Target, a polyisoprenoid-binding protein from Pseudomonadota: MSKTPIAFMLAGLLAAPAFAADTYTADVSHTYPAFEVSHLGFSMGRGRFDKTSAKISLDRTGKKGALDVSIDTASINTGWAKRDDHLRGEDFFNVAKFPAMIYKSTNFKFDGDRLVGVDGELTLLGVTKPVSLTVTGFRCGPHPMNKKELCGADAVASVKRSDFGMKYGLPAIGDDIRISIGIEAFKD

Starting nanobody, numbered sequentially along the chain: QVQLVESGGGLVQPGGSLRLSCAASGFNFSKAYMTWVRQAPGKGPEWIADIYLSRIIYRDDSTKGRFTISRDNAKNTLYLQMTSLKPEDTALYYCTALEIIDPEADYFAEYRGPGTQVTVSS

Computed backbone of the complex, before any changes:
């Protein structure tokens, strides 16, 4: 007779892990991590990675999320083929051994319902270090053509490449790397 | 063939001054990117200052205003003038050279001297 209360307690324990964050997949054609680095102290050299995949989960009400990014290191593009070949080699990204850079978030930071920051870890050249992103733009809405929910974001970060063991040409090729990221992702 | 030989280190009291020299041979010194680096025991290298084509390109904030890099291309010699020395400046100081091999690909030949010890203590 009191077994009915146990069934209600079990039903209460089945209250949804509908903490189910919405999941998003990055649009590779609108997702480009980019960087700037000092060249001989005369100018900032610039480049990007042309092939980046990411999976995002986002719970704006619960103020939680997760970000998993894989950057194809061979896709580096500074606009000059001989330099890009060198950047793929053992002196820099060593793409034969390390085909991907990986970013995994550990914390999402919100101001109200706006995403303003991401804490996480970058793995580069097999070395994992904490790297925080400052989100400078964040917007979601229906895509004008297909009506699927699209979220876009801009973010910035800074790293020292020597922290990951990338020391070639220091300090003539700068140690401080300014990172700028644009990403667009469709809701799954 | 390529040599970088530092001199001018030693023991100095806090507040003192030293002038380090780096004598270079075996490469085109006047067109090399030259750097002073220091390394204390148990620490990583610290890039102090660099100079290219007689222009100072970088100076580390922690020694800015106390340390001055210069070069004399006629003598193939790089200098570091240090003033207001502090115990935390104690380190092995060495010079490095980057000789540009392929400017389109940013290939450098990298050279390093054995260093000269600077010890600042009372």
């Amino acid at each position: 007779m009191s077994k009915t209360p146990i069934a209600f307690m079990l039903a209460g324990l089945l209250a949804a892990p509908a903490f189910a964050a919405d999941t998003y997949t990055a649009d590779v054609s609108h997702t480009y991590p980019a960087f700037e680095v000092s060249h001989l102290g005369f100018s900032m050299g610039r480049g990007r990675f042309d092939k980046t995949s990411a999976k995002i989960s986002l719970d704006r009400t619960g103020k939680k999320g997760a970000l998993d990014v894989s950057i194809d290191t061979a896709s580096i593009n500074t606009g000059w083929a001989k330099r890009d070949d060198h950047l793929r080699g053992e002196d820099f990204f060593n793409v034969a051994k390390f085909p991907a850079m990986i970013y995994k978030s550990t914390n999402f930071k919100f101001d109200g319902d706006r995403l303003v920051g991401v804490d996480g870890e970058l793995t580069l050249l097999g070395v994992t270090k904490p790297v925080s992103l400052t989100v400078t733009g964040f917007r979601c809405g229906p895509h004008p053509m297909n009506k699927k929910e699209l979220c876009g974001a801009d973010a910035v970060a800074s790293v020292k490449r020597s922290d990951f063991g990338m020391k070639y040409g220091l300090p003539a090729i700068g140690d401080d790397i300014r990172i700028s990221i644009g990403i667009e992702a469709f809701k799954d | 063939q390529v040599q970088l030989v530092e001199s001018g280190g030693g023991l100095v009291q806090p507040g003192g001054s030293l002038r380090l020299s780096c004598a270079a041979s075996g490469f085109n010194f006047s067109k090399a990117y030259m750097t002073w680096v220091r390394q204390a025991p148990g620490k990583g290298p610290e890039w102090i200052a660099d100079i290219y084509l007689s222009r100072i390109i970088y100076r580390d904030d922690s020694t800015k205003g106390r340390f001055t890099i210069s070069r004399d291309n006629a003598k193939n010699t790089l200098y570091l003038q240090m003033t207001s020395l502090k115990p935390e400046d104690t380190a092995l100081y060495y010079c490095t050279a980057l000789e540009i091999i392929d400017p389109e690909a940013d290939y450098f030949a990298e050279y390093r001297g054995p260093g000269t010890q600077v010890t600042v203590s009372s």

All structures, and all gains or losses in binding, were computed rather than measured.

## Mutant 1

With D106K and F108Y in CDR3, the nanobody ranked far worse than the start, which remained the current lead. Asp106 had hydrogen-bonded to target His39, and Phe108 had rested against target Leu40, Tyr168, Gly169 and Ile173. The mutant could not be placed reliably, so its contacts offered no explanation.

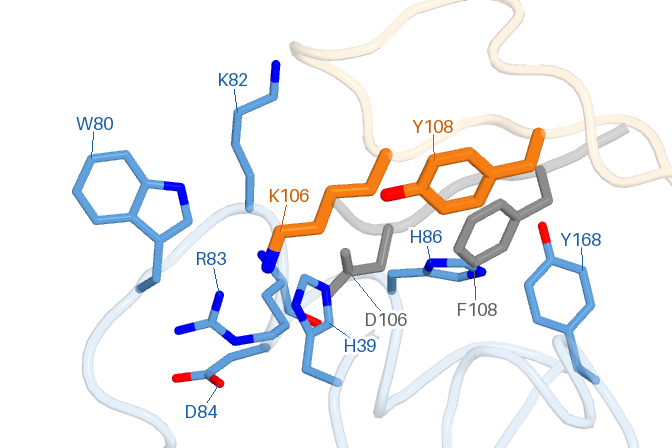
D106K and F108Y overlaid on the earlier pose near target His39, His86 and Tyr168, with old side chains gray, new ones orange and target residues blue. Dashes in these pictures mark polar contacts in a single prediction; the text counts only contacts that most of the models share.

## Mutant 2

The CDR3 swaps E104D, A105T and Y107R left predicted binding unchanged and were not kept. The shorter Asp104 lost target Trp80 but made a backbone hydrogen bond to target Arg83, which Thr105 also reached. Arg107 met target His86 as tyrosine had. Binder Asp102 lost its salt bridge to target Lys82, perhaps offsetting the gains.

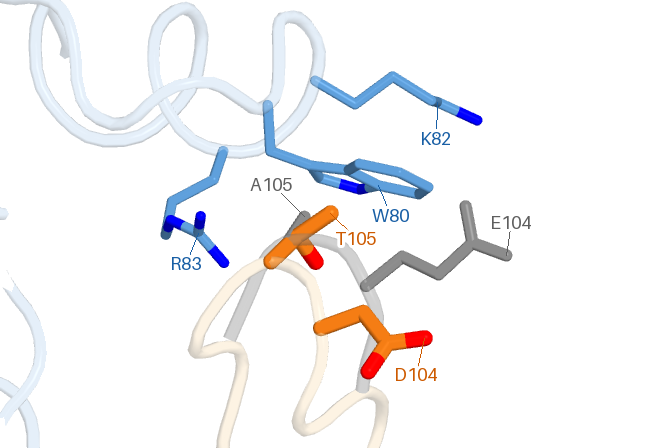
E104D and A105T beside target Trp80, Lys82 and Arg83.

## Mutant 3

Combining I57K in CDR2 with D106W and Y107R in CDR3 improved predicted binding, and this mutant became the current lead. Trp106 traded aspartate's hydrogen bond to target His39 for packing against target Val37, His39, Arg83, Leu87 and Ile173. A large ring plausibly suited this partly hydrophobic pocket, though the swap was not tested alone. Lys57 lost isoleucine's contact with target Gly41, while binder Arg55 picked it up and hydrogen-bonded to the backbone of target Leu40.

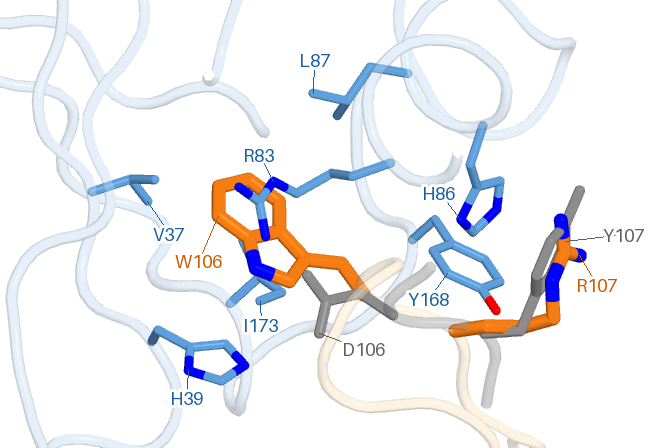
D106W and Y107R among target Val37, His39, Arg83, His86, Leu87 and Ile173.

## Mutant 4

A105T, W106D and R107E were predicted to impair binding severely. Asp106 hydrogen-bonded to target His39 and still reached Ile173, but gave up Val37, Arg83 and Leu87. Glu107 stayed against target His86, and the salt bridge to target Lys82 disappeared. The emptier pocket and added negative charge may both have contributed.

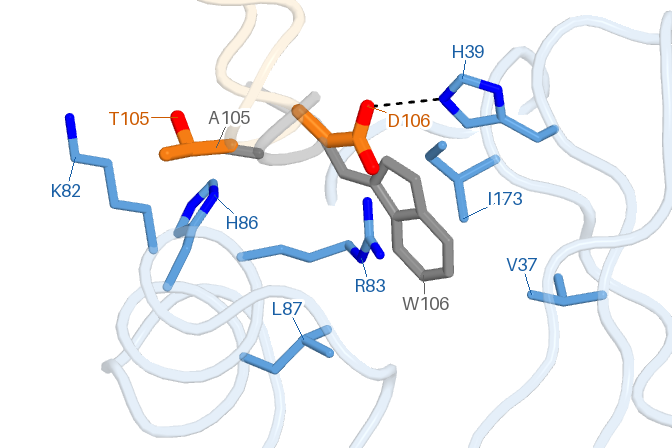
W106D and A105T near target His39, Lys82, Arg83 and Ile173.

## Mutant 5

R55I with W106D ranked about level with the current lead and was not adopted. Ile55 still touched target Gly41 and Phe42 but could not hydrogen-bond to Leu40. Asp106 again lost much of tryptophan's packing, yet here it formed a salt bridge with target Arg83, as did binder Arg107 with target Asp91. These charge pairs may have compensated.

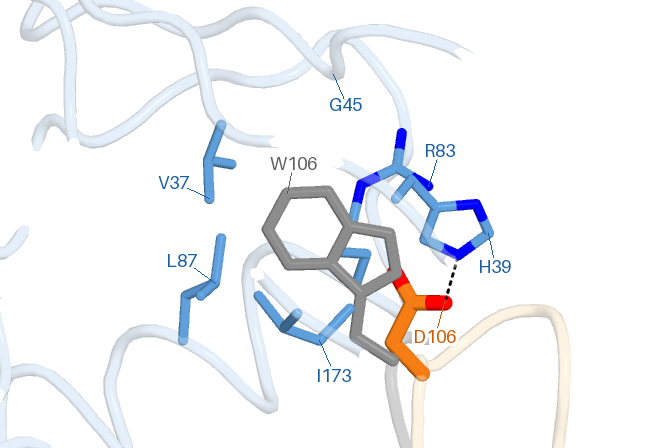
W106D with target His39, Arg83 and Ile173.

## Mutant 6

After Y33I in CDR1 and E110N in CDR3, predicted binding was unchanged, as was the current lead. Ile33 held target Pro171 and Ala172 but fell short of Leu40. Asn110 lost glutamate's contact with target Tyr168 and its hydrogen bond to the Gly169 backbone, suggesting that these were dispensable here.

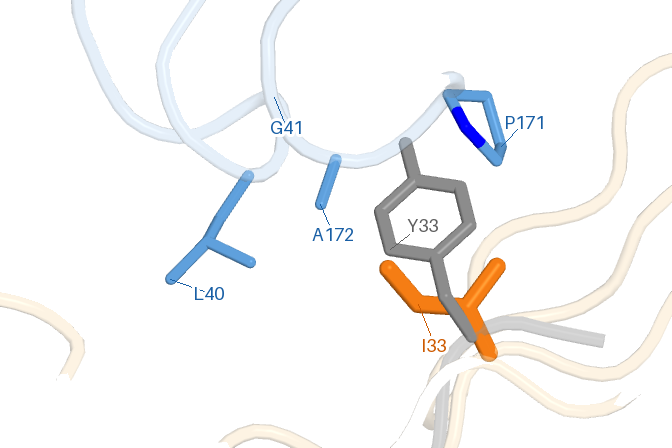
Y33I beside target Leu40, Pro171 and Ala172.

## Mutant 7

The CDR2 pair Y52I and R55I ranked about the same and was set aside. Tyr52 had covered target Leu40 and Phe42, whereas isoleucine only grazed Leu40. Ile55 retained just target Phe42. New contacts from binder Trp47 and Arg59 to target Pro171 may have balanced these losses.

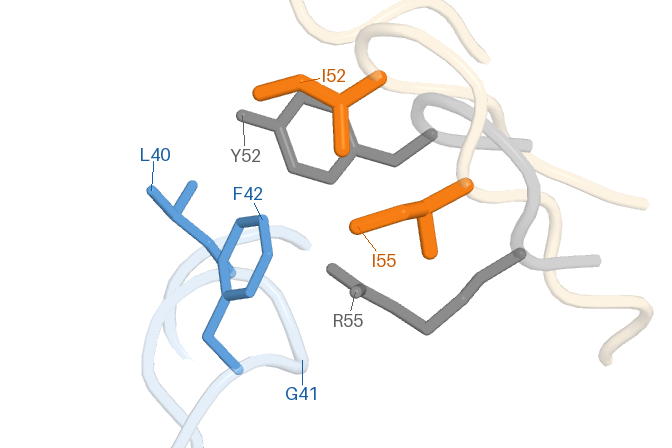
Y52I and R55I facing target Leu40, Gly41 and Phe42.

## Mutant 8

A mutant carrying L98F and W106Y in CDR3 was predicted to bind far worse. The bulkier Phe98 exchanged target Ala172 for Leu170 and Pro171. Nearby, binder Phe108 lost target Tyr168 and binder Glu110 lost its bond to target Gly169, possibly through crowding. Tyr106 reached target Phe92 but lost Val37 and the backbone bond to His86, so either swap could have been responsible.

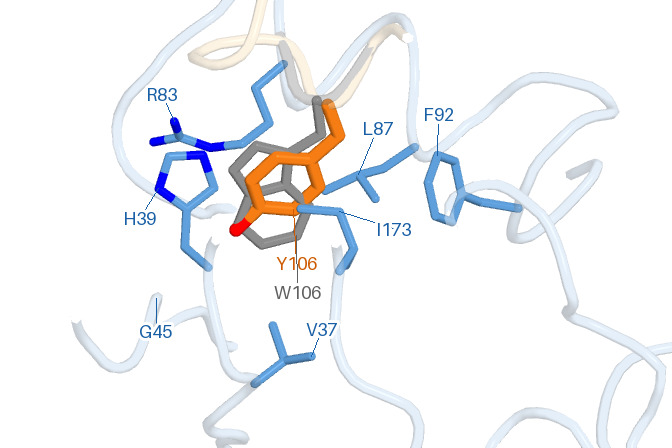
W106Y among target Val37, His39, Leu87 and Phe92.

## Mutant 9

Y52N, W106Y and F108Y reduced predicted binding. The small, polar Asn52 left target Phe42 and scarcely reached Leu40, while Tyr106 again traded target Val37 for Phe92. Tyr108 kept its backbone bond to target Tyr168 but no longer lay against that residue or Gly169. Its added hydroxyl may have fitted this largely nonpolar site poorly.

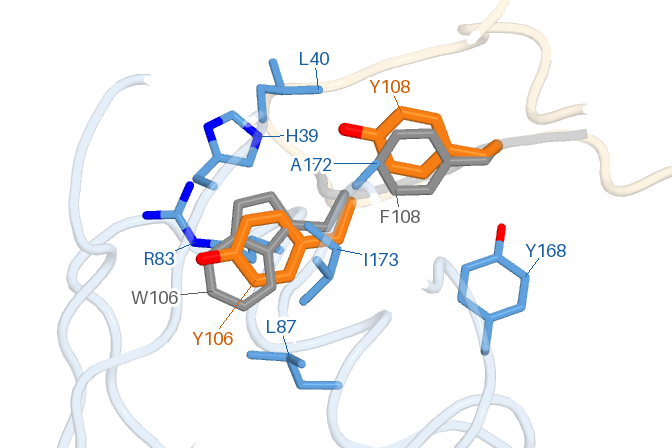
W106Y and F108Y near target His39, Leu40, Tyr168 and Ile173.

## Mutant 10

Y33N in CDR1, with D50Q and Y52R in CDR2, ranked far worse. Asn33 and Gln50 only brushed target Pro171, and Arg52 moved from target Leu40 and Phe42 to that proline. Target Leu40 also lost its contacts with binder positions 33, 55 and 108. Replacing both tyrosines with more polar side chains probably left this hydrophobic patch poorly covered.

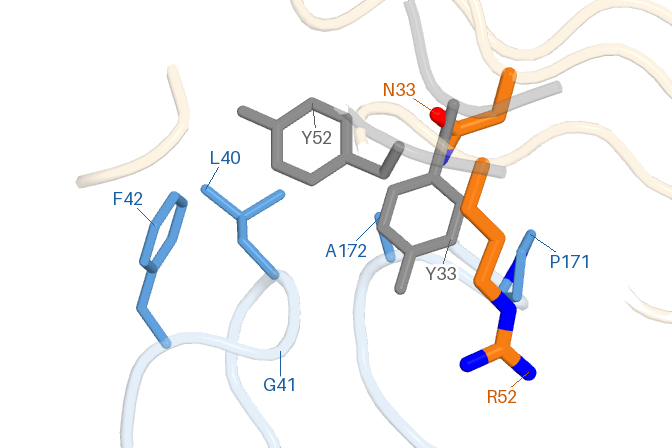
Y33N and Y52R beside target Leu40, Phe42, Pro171 and Ala172.

## Mutant 11

Predicted binding was sharply reduced by Y33R and R107T. Arg33 kept target Pro171 but lost Leu40 and Ala172, while Thr107 hydrogen-bonded to target His86 instead of lying against it. Since isoleucine had been tolerated at binder position 33, a charge in that nonpolar patch was a plausible cause.

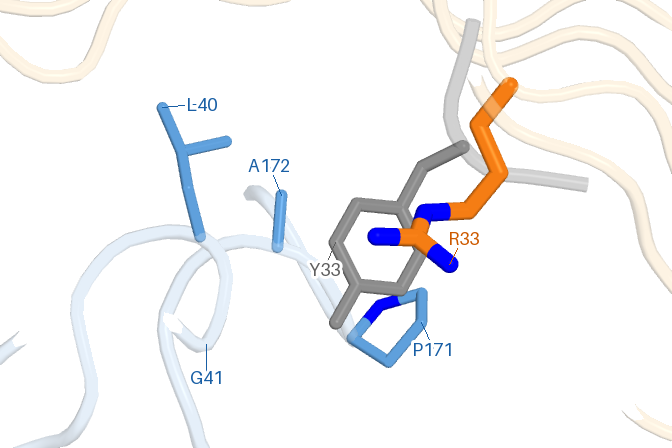
Y33R near target Leu40, Pro171 and Ala172.

## Mutant 12

Y52E together with W106N was predicted to impair binding greatly. Glu52 lost target Leu40 and made only glancing contact with Phe42. Asn106 hydrogen-bonded to target His39 but no longer reached Val37, Arg83 or Leu87. Losing aromatic packing at both sites was the likely cost.

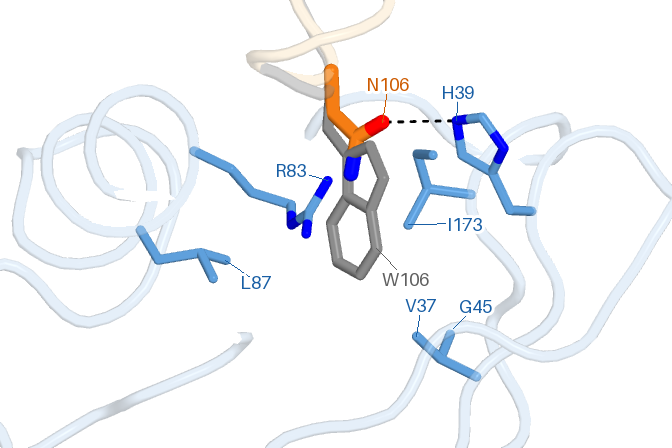
W106N among target Val37, His39, Arg83 and Leu87.

## Mutant 13

The CDR3 swaps I100L and A105V made no appreciable difference to predicted binding, so mutant 3 remained the current lead. Leu100 touched target Leu40 just as isoleucine had. Val105 added target Arg83 to alanine's contacts, but binder Asp102 lost its salt bridge to target Lys82.

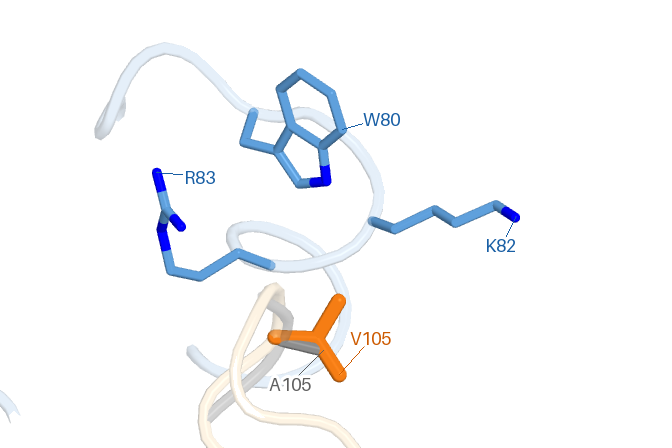
A105V beside target Trp80, Lys82 and Arg83.

## Mutant 14

With K57L in CDR2 and E104A in CDR3, the nanobody was predicted to bind better and became the current lead. Neither lysine nor leucine at position 57 engaged the target consistently. Ala104 preserved glutamate's contact with target Trp80 and its backbone bond to Arg83, so local contacts did not explain the gain. Elsewhere, binder Thr35 and framework Trp47 regained target Pro171, with Trp47 also reaching Leu170, which may have reflected better seating.

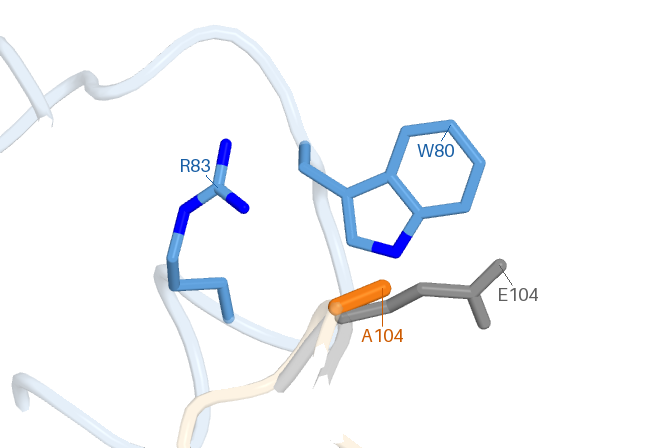
E104A next to target Trp80 and Arg83.

## Mutant 15

A104D and A105T ranked on a par with the current lead and were not carried forward. Asp104 lost target Trp80 but kept its backbone bond to Arg83. The larger Thr105 added contact with that arginine, perhaps making an even trade.

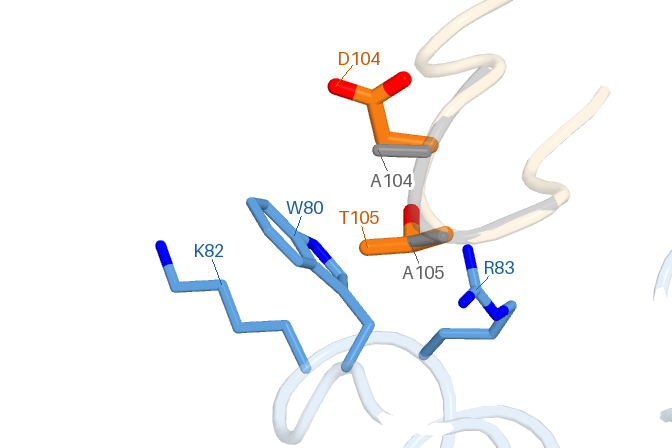
A104D and A105T near target Trp80, Lys82 and Arg83.

## Mutant 16

K31N in CDR1, combined with R55I and W106D, ranked worse. Binder position 31 had no lasting contact before or after. Ile55 lost target Leu40 and Gly41, and Asp106 lost target Val37, Arg83 and Leu87. The salt bridges gained in mutant 5 did not appear, which may explain why the shared swaps fared worse here.

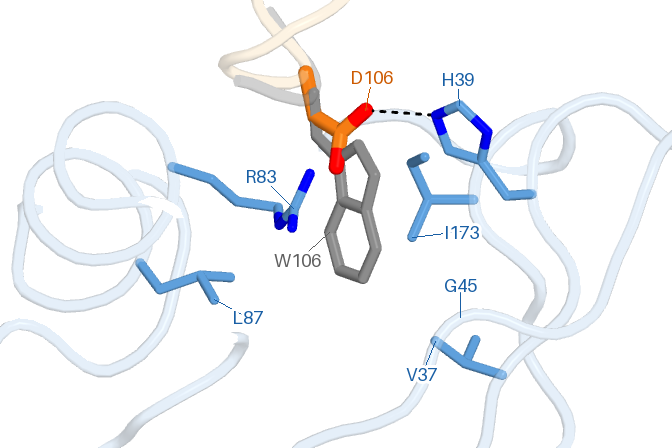
W106D beside target Val37, His39, Arg83 and Leu87.

## The best design and what the target favored

Mutant 14 was the best overall and ranked far better than the start. It carried I57L, E104A, D106W and Y107R, and its interface was predicted with confidence.

Final sequence: QVQLVESGGGLVQPGGSLRLSCAASGFNFSKAYMTWVRQAPGKGPEWIADIYLSRILYRDDSTKGRFTISRDNAKNTLYLQMTSLKPEDTALYYCTALEIIDPAAWRFAEYRGPGTQVTVSS

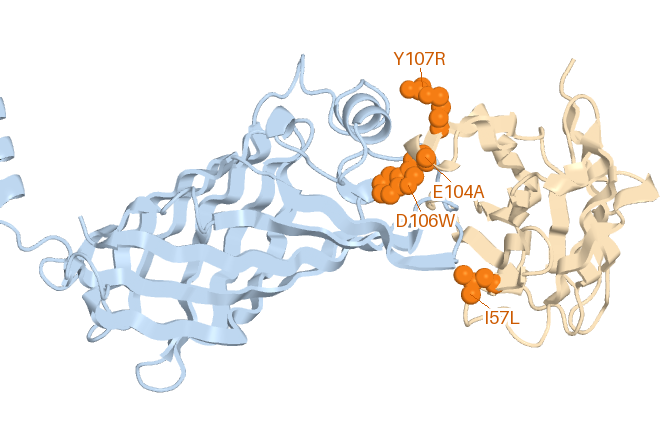
The whole final complex, with the target pale blue, the binder pale orange and side chains that differ from the start as orange spheres.

The predictions favored an aromatic core in CDR3: Trp106 in the pocket lined by target Val37, His39, Arg83, Leu87 and Ile173, and Phe108 against target Leu40 and Tyr168. Binder Tyr33, Trp47, Tyr52 and Leu98 covered the nonpolar target loops around Leu40 and Pro171, with binder Arg55 adding a hydrogen bond. Binder positions 104 and 105 bonded through their backbones, and alanine sufficed at both.

The choices to avoid, all inferred from combined swaps, were charged or small polar residues at binder positions 33 and 52, where isoleucine was tolerated, and extra bulk at 98 or 108. Replacing Trp106 never improved predicted binding, and broke even only when new salt bridges appeared.